Interviewer: What is the target here?

Designer: It is a cupin type-2 domain-containing protein from Actinomycetes, possibly one domain of a longer chain. Cupins share a compact beta-barrel fold. Structures and outcomes alike are computed, not measured: the binding effects we discuss are plausible, but they remain predictions.

Interviewer: These are the sequences at the outset, with residues numbered sequentially along each chain.

Target: MTWTAMSTVEGLSLIGGQGRFRTLATAEGGLAYEIHYPAGVASPVHSHDHDSIVYLISGSLRGTLDGADVTLEAGGTIVHPRGVPHSVEAIVDSQWVEFKTPLPARPPIAE
Starting antibody Fv: VH: EVQLVESGGGLVQPGGSLRLSCAASEITIKDADMRWVRQAPGKGLEWVSDIWVGDVIIYADSVKGRFSISRDNSKNTMYLQMSDLRAEDTAVYYCARVRGGGKYYMDVWGQGTTVTVSS VL: DIQMTQSPASLSASVGDRVTISCQASQDIGNGVNWYQHKPGRAPKLLIFDAKNLHTGVPSRFSGSGSGTHFTLTISSLQPEDIATYYCLQPKKYPITFGGGTKVEIK

Predicted starting complex, target first:
């Protein structure tokens, strides 16, 4: 499976460097990405018109969800509901699966 | 300059197959969002298929299950494999680059390749 | 699906005339309209993106306006090289949809 450099999320530049991603699956109802952020890399506050469900495989994430501080440890899940502002920062090297539903109307992450 | 060149069009019988190519220069095709658009004789432009960076693929309902978009990064070329062709698939087929970053517009187009589906 | 309705389907005007082409979206798309020029035998060409932004290299006689559901493309002084079919497009939701086109001719 081929990894792609990740420099933006929802058209906004990542903070602290680049991540990487790969497409795990696409279906009628949505898609799944695998995402890796090195320690200190972050998504700035953003929102989108689809839900994102995060399952953290390894590492540790912190961020905000609707203005409140959140953290996520390996094995945990969090939902970023459509229309709700959120941010994500890797405290250490972190790797997660992100399910997006419904299928986004445009590419949500890019190089 | 960035260029896209389509090839592979031709005359084919109903139920037949054809593979279109879109060769790119001065962009790396695996790092671009790409699109197929077609125009049937006497008709307007119609979207056919998209392939995003990361190989997320979306098709128009009229071609879903019959057309397959792909790319070969070693040849810097996008493909449209067309199967079970029908008369309504007769068109000039264009490939285009879609600019990302929230401004989803086609800034580079090829000159097109003609597909004719006829007995 | 978002339907894009263009009017008129065709028009004839004299060199130097002001030409206005309308595009109506079946639902609110904000500023999400792009305009393309298509001449027979050539690739389509981007004119306007995001309703109002003139693409690099496009003559300043072209302009776009509108938001929500109603959009216009204006050619302030029609030139002979502007003979073409013009299409609006919404890129905001799949399926991506074009208007039916407006064929512009010189009298």

Interviewer: Where on the target does the antibody sit?

Designer: On a patch joining strand residues, chiefly Thr4, Thr23 and Leu31, to a loop running from Leu103 through Pro104, Ala105, Arg106 and Pro107 to Pro108, with Glu111 near the chain's end. It is greasy and proline-rich, with one prominent positive charge, Arg106. In the starting model, VH Trp52 covers much of it, VH Tyr104 lies against Arg106 and Pro107, and VL Tyr94 rests on Ala105. VL Lys92 sits awkwardly near Arg106, positive facing positive.

Interviewer: The first round changes two CDR-H2 residues: VH Trp52 to Phe and VH Val56 to Tyr.

Designer: A large predicted loss, so the starting design remains the incumbent. Trp52 had packed against Leu31, Pro104, Arg106, Pro107 and Pro108, and Val56 against Leu31. With both replaced, the model finds no reliable placement, so there are no new contacts to read. The smaller ring at 52 may cover too little, but the pair can't be separated.

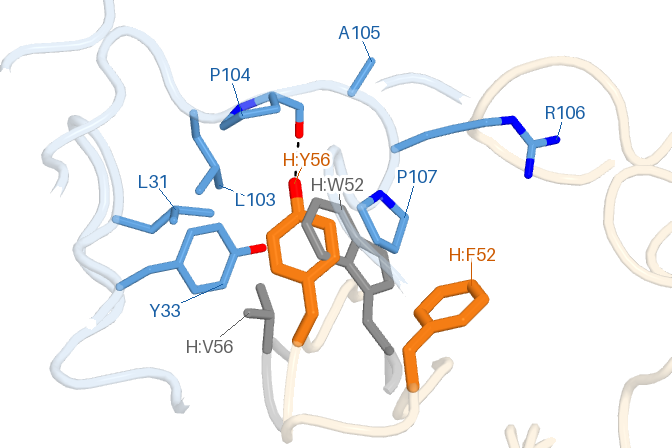
VH Trp52 to Phe and Val56 to Tyr, old side chains gray and new ones orange, beside target residues in blue including Leu31, Pro104, Arg106 and Pro107. These views use one predicted model apiece and draw its polar contacts as dashes; the text follows the consensus of the predictions, so the two can differ.

Interviewer: Next come VH Tyr104 to Trp, in CDR-H3, and VL Gly32 to Glu, in CDR-L1.

Designer: The modelled interface improves, and this pair becomes the incumbent. Trp104 still packs on Arg106 and Pro107, though Tyr104's hydrogen bond to the backbone of Pro107 is gone. Gly32 had no steady contact; Glu32 forms a salt bridge with Arg106. The backbone of VL Pro91 now hydrogen-bonds to Arg106 too, and Lys92 no longer crowds it. Opposite charges meeting at Arg106 probably help, though the round doesn't isolate either substitution.

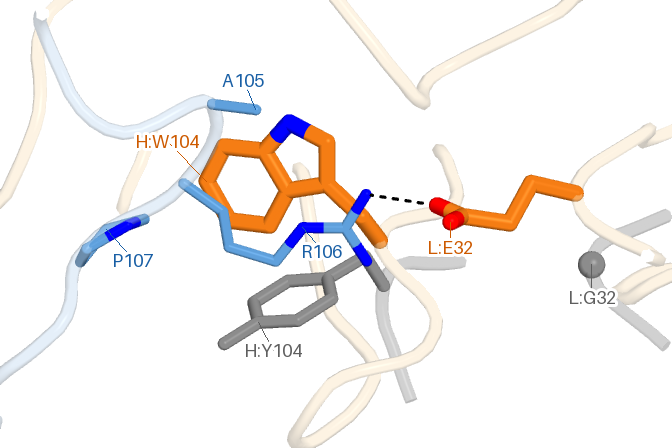
VH Tyr104 to Trp and VL Gly32 to Glu, near target Ala105, Arg106 and Pro107.

Interviewer: This round takes VH Trp52 to Tyr and VL Glu32 to Leu.

Designer: Together they are expected to reduce affinity greatly, and the incumbent stays. Trp52 had its broad packing across Leu31 and the proline loop, and Glu32 its salt bridge. The variant gives no dependable pose. Leucine cannot pair with Arg106's charge, which may be part of the cost, but tyrosine at 52 could be as much to blame.

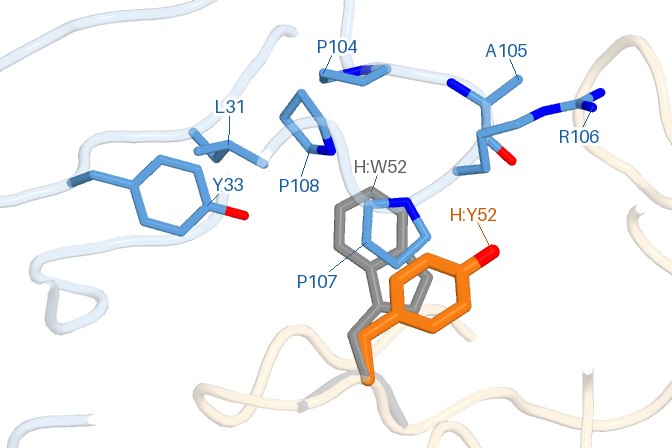
VH Trp52 to Tyr, laid onto the earlier design's pose, with target Leu31, Pro104, Arg106, Pro107 and Pro108.

Interviewer: Now two residues at the margins: VH Asp55 to Tyr in CDR-H2 and VL Lys93 to His in CDR-L3.

Designer: Another large predicted loss; nothing is carried forward. Asp55 had no steady contact, and Tyr55 only grazes Thr23. Lys93 had a slight touch on Ala105, which His93 gives up. Changes that small don't explain so heavy a penalty.

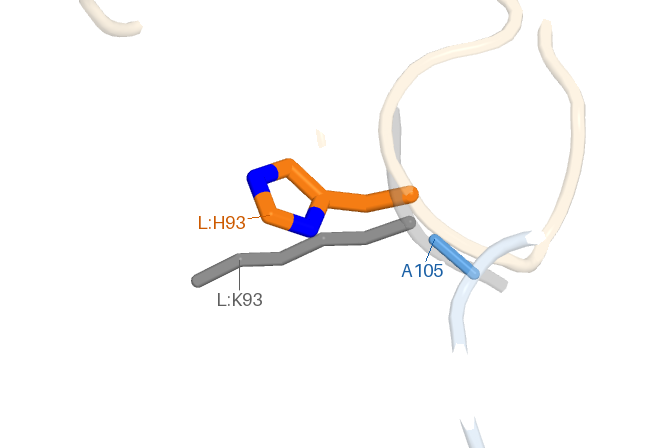
VL Lys93 to His, near target Ala105.

Interviewer: What about VH Ile58 to Glu, in CDR-H2, with VH Gly102 to Asp, in CDR-H3?

Designer: The modelled interface deteriorates badly, so the incumbent holds. Ile58 had lightly touched Leu103, and the backbone of Gly102 had hydrogen-bonded to Arg106. No trustworthy pose emerges for the variant. A charged side chain beside greasy Leu103 is a plausible problem, but the effect of Asp102 can't be told apart from it.

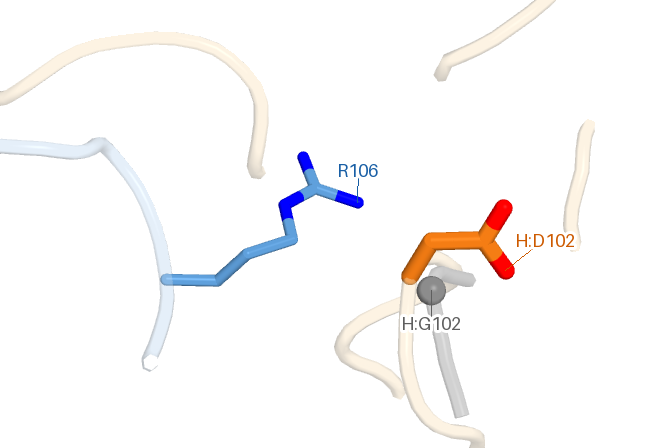
VH Gly102 to Asp, laid onto the earlier design's pose, near target Arg106.

Interviewer: The following round pairs VH Val56 to Ala with VL Pro91 to Asp, in CDR-L3.

Designer: No clear change is predicted, and the incumbent keeps its place, with Val56 and Pro91. Val56 had packed on Thr23 and Leu31; Ala56 keeps only a backbone hydrogen bond to Thr23. Asp91 swaps Pro91's backbone hydrogen bond to Arg106 for a salt bridge with it. VL Tyr94 gains packing on Leu103, while VH Gly102 loses its backbone bond to Arg106. Perhaps the new charge pairing offsets the lost greasy contact, though other balances are possible.

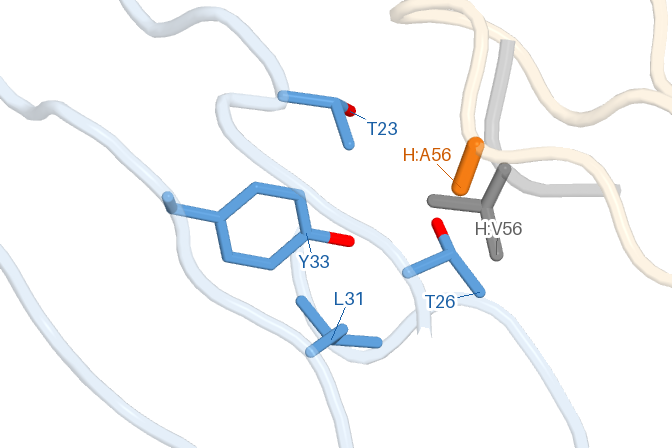
VH Val56 to Ala, near target Thr23, Thr26, Leu31 and Tyr33.

Interviewer: Then VH Ile58 to Ser, along with VL Glu32 to Gly, which restores the original residue.

Designer: This is expected to reduce affinity by a wide margin, and neither is kept. The incumbent had Ile58 lightly against Leu103 and Glu32 bridged to Arg106. The model cannot place the variant with confidence. Serine is smaller and more polar than isoleucine, and glycine has no charge to offer, so either could contribute.

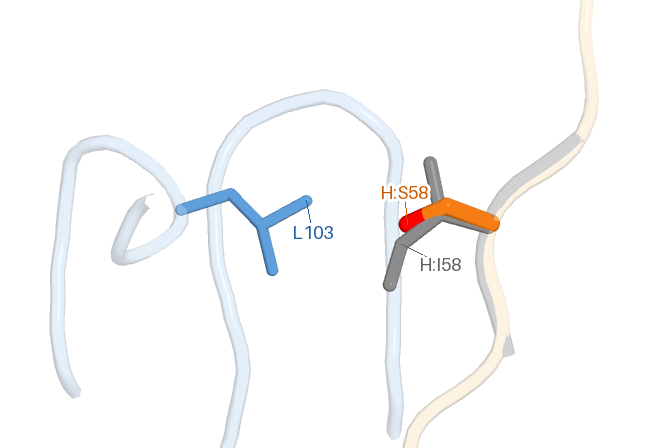
VH Ile58 to Ser, laid onto the earlier design's pose, near target Leu103.

Interviewer: Two tryptophans go at once here: VH Trp52 to Met and VH Trp104 to Tyr.

Designer: A large predicted loss again, with the incumbent unchanged. Trp52 had covered Leu31 and the Pro104 to Pro108 stretch, while Trp104 packed on Arg106 and Pro107. The variant has no settled pose. Losing two broad aromatic surfaces together likely hurts, but the round can't say which matters more.

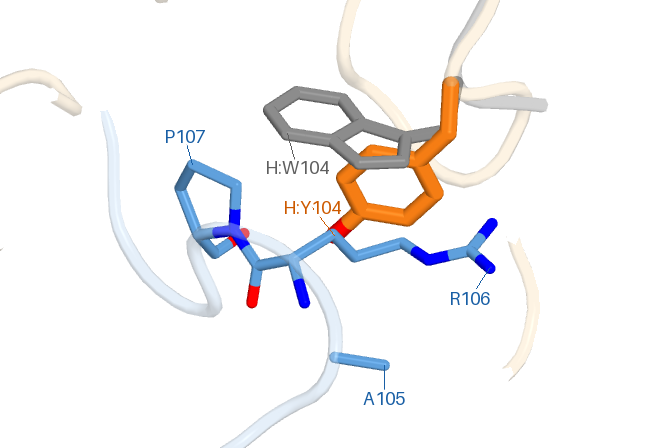
VH Trp104 to Tyr, laid onto the earlier design's pose, with target Ala105, Arg106 and Pro107.

Interviewer: VL Pro91 to Asp returns, this time with VH Arg99 to Lys in CDR-H3.

Designer: A predicted gain, and both substitutions enter the incumbent. Asp91 keeps the backbone hydrogen bond to Arg106 and adds a salt bridge with it; the backbone bond from VH Gly102 disappears. Residue 99 has no steady target contact as either arginine or lysine. The negative charge facing Arg106 is thus the likelier source, though only an inference.

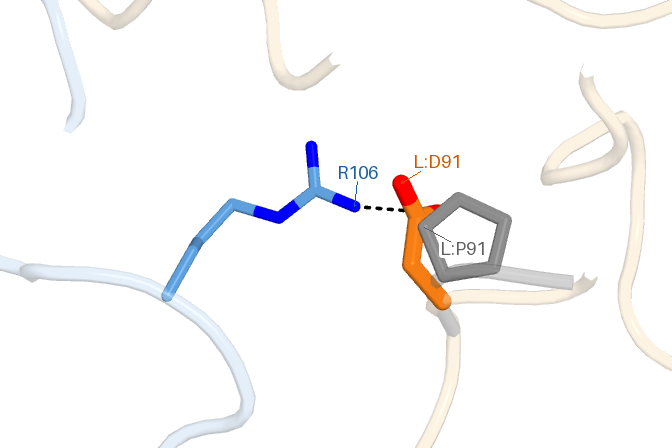
VL Pro91 to Asp, near target Arg106.

Interviewer: Next, VH Trp104 to Glu and VL Lys92 to Leu.

Designer: The pair is expected to reduce affinity sharply, so the incumbent stands. Trp104 had packed on Arg106 and Pro107 and hydrogen-bonded to the backbone of Ala105; Glu104 packs only on Arg106. Lys92 had a salt bridge with Asp49, whereas Leu92 just grazes Ala105 and Arg106. An aromatic surface and a charge pairing are lost together, which fits the result without dividing the blame.

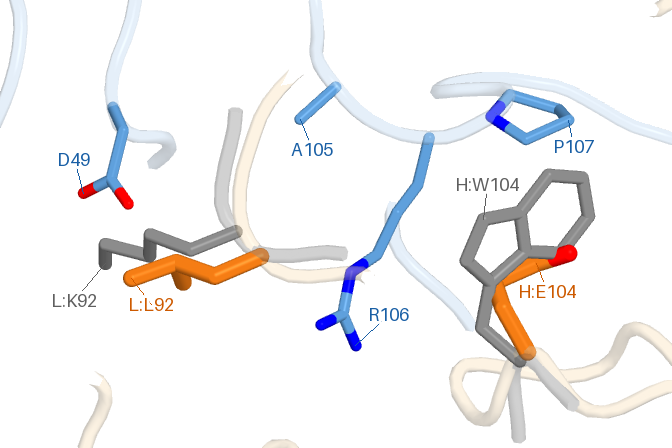
VH Trp104 to Glu and VL Lys92 to Leu, near target Asp49, Ala105, Arg106 and Pro107.

Interviewer: Two new acids on the heavy chain: VH Val53 to Glu in CDR-H2 and VH Lys103 to Glu in CDR-H3.

Designer: The modelled interface improves, and both are carried forward. Val53 had only brushed Thr4 and Phe21. Glu53 packs on Thr4 and hydrogen-bonds to the backbone of Glu111, despite lying near that residue's matching negative charge. Position 103 has no steady contact before or after. VL Asp91 loses its backbone bond to Arg106 but keeps the salt bridge. The polar contacts of Glu53 probably outweigh the repulsion, though Glu103 came along too.

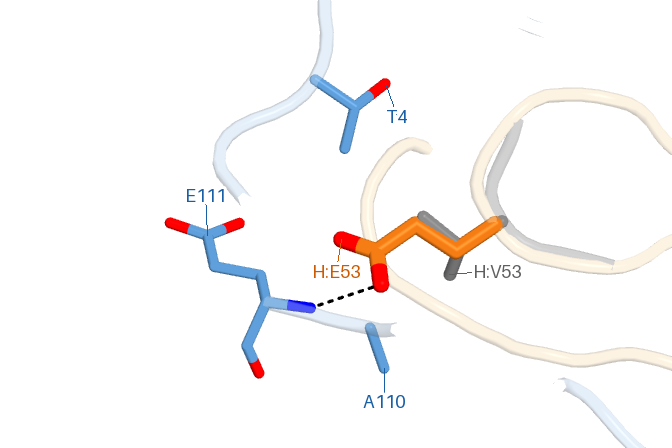
VH Val53 to Glu, near target Thr4, Ala110 and Glu111.

Interviewer: This round puts in two leucines: VH Asp33 to Leu, in CDR-H1, and VH Gly54 to Leu, in CDR-H2.

Designer: A large predicted loss, and the incumbent remains. Asp33 had lightly touched Pro107; Leu33 touches Ala105 and Pro107 just as lightly. Gly54 gives up its backbone hydrogen bond to Thr23, and Leu54 packs on Met1 and Ala25 instead. The whole pose shifts: Trp52 gains Leu103 but loses Arg106 and Pro108, while Glu53 picks up Thr23. A bulky side chain where glycine sat may force that move.

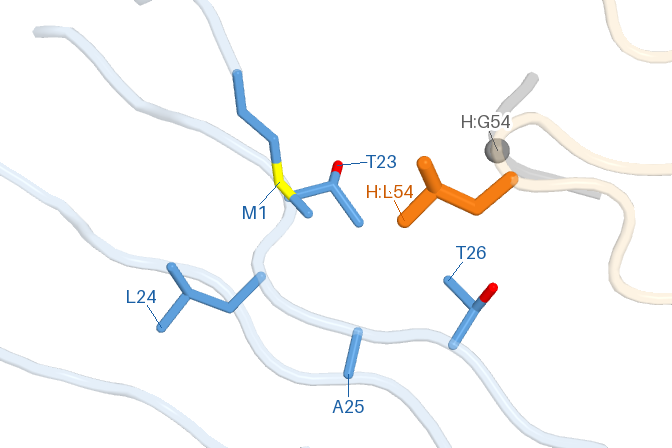
VH Gly54 to Leu, with the old binder laid onto the new pose, near target Met1, Thr23 and Ala25.

Interviewer: VH Trp52 to Glu comes next, with VL Tyr94 to Val in CDR-L3.

Designer: Together they bring a steep predicted drop; neither is adopted. Trp52 had its wide contact with Leu31 and the proline loop, and Tyr94 packed on Leu103, Pro104 and Ala105. No firm pose survives. A charged residue suits that greasy surface poorly, and valine offers less to pack with than tyrosine.

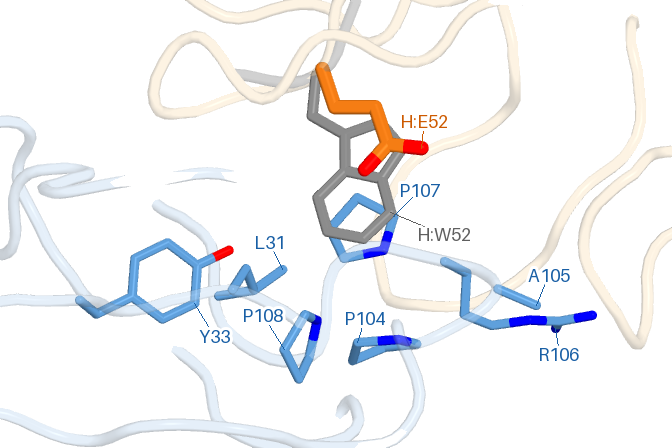
VH Trp52 to Glu, laid onto the earlier design's pose, with target Leu31, Pro104, Arg106, Pro107 and Pro108.

Interviewer: And a larger side chain, VH Ile58 to Trp, with VL Lys93 to Asn?

Designer: Affinity is expected to fall a long way, leaving the incumbent as it was. Trp58 still packs on Leu103, as Ile58 had, and residue 93 still only skims Ala105. Nearby, though, Trp52 loses Leu31 and Pro108 and gains Ala105. The extra bulk may be disturbing Trp52.

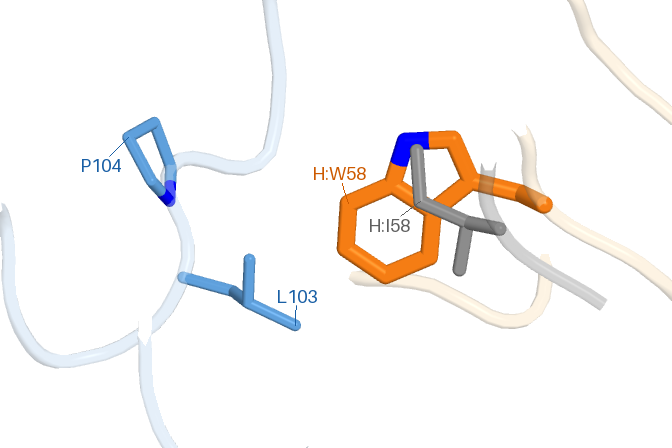
VH Ile58 to Trp, near target Leu103 and Pro104.

Interviewer: VH Asp33 to Leu comes back, now beside VL Tyr94 to Pro.

Designer: The modelled interface deteriorates heavily, and the incumbent is kept. Yet the contacts look healthy. Leu33 packs on Pro107, which Asp33 had only touched, and Pro94 still packs on Leu103, Pro104 and Ala105. VL Asp50 even gains a salt bridge with Arg106. Glu53 loses its packing on Thr4, but that hardly accounts for the size of the drop, which stays unexplained.

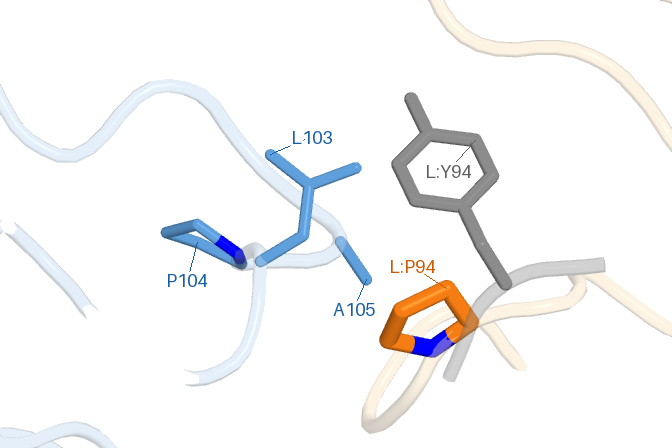
VL Tyr94 to Pro, near target Leu103, Pro104 and Ala105.

Interviewer: So which design finishes on top?

Designer: The one with VH Val53 to Glu, Arg99 to Lys, Lys103 to Glu and Tyr104 to Trp, plus VL Gly32 to Glu and Pro91 to Asp. It shows a large predicted gain over the starting design, with a confidently modelled interface.

Final design: VH: EVQLVESGGGLVQPGGSLRLSCAASEITIKDADMRWVRQAPGKGLEWVSDIWEGDVIIYADSVKGRFSISRDNSKNTMYLQMSDLRAEDTAVYYCARVKGGGEWYMDVWGQGTTVTVSS VL: DIQMTQSPASLSASVGDRVTISCQASQDIGNEVNWYQHKPGRAPKLLIFDAKNLHTGVPSRFSGSGSGTHFTLTISSLQPEDIATYYCLQDKKYPITFGGGTKVEIK

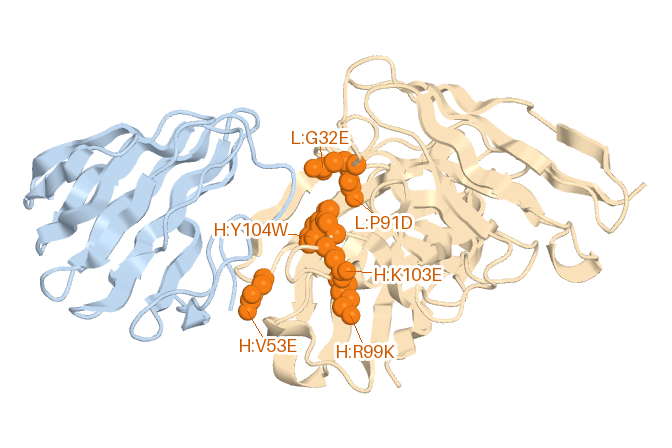
The whole final complex, target pale blue and binder pale orange, with the side chains that differ from the start as orange spheres.

Interviewer: What does this target want from a binder?

Designer: The predictions favor a broad aromatic anchor at VH 52, over Leu31 and the proline loop. Phe, Tyr, Met and Glu all fare far worse there, though always alongside another substitution. Trp also looks best at VH 104, with the same caveat.

Around Arg106, they favor acids at VL 32 and 91. Replacing Glu32 with Leu or Gly accompanies large losses, and Asp91 appears in one neutral round and one gain. Lys at VL 92 suits Asp49, and Glu at VH 53 suits the edge near Thr4 and Glu111.

Interviewer: And what should a designer avoid?

Designer: Tampering with VH Ile58, beside Leu103: acidic, small polar and bulky aromatic replacements all sit in heavily losing pairs. Keep glycine at VH 54, where the backbone meets Thr23, and tyrosine at VL 94. Be wary of Leu at VH 33, which is in two large losses the contacts don't pin on it. VH 55 and VL 93 also deserve caution, since swaps there coincide with losses despite scant contact. As nearly every round changes two residues, these are leanings to test one at a time.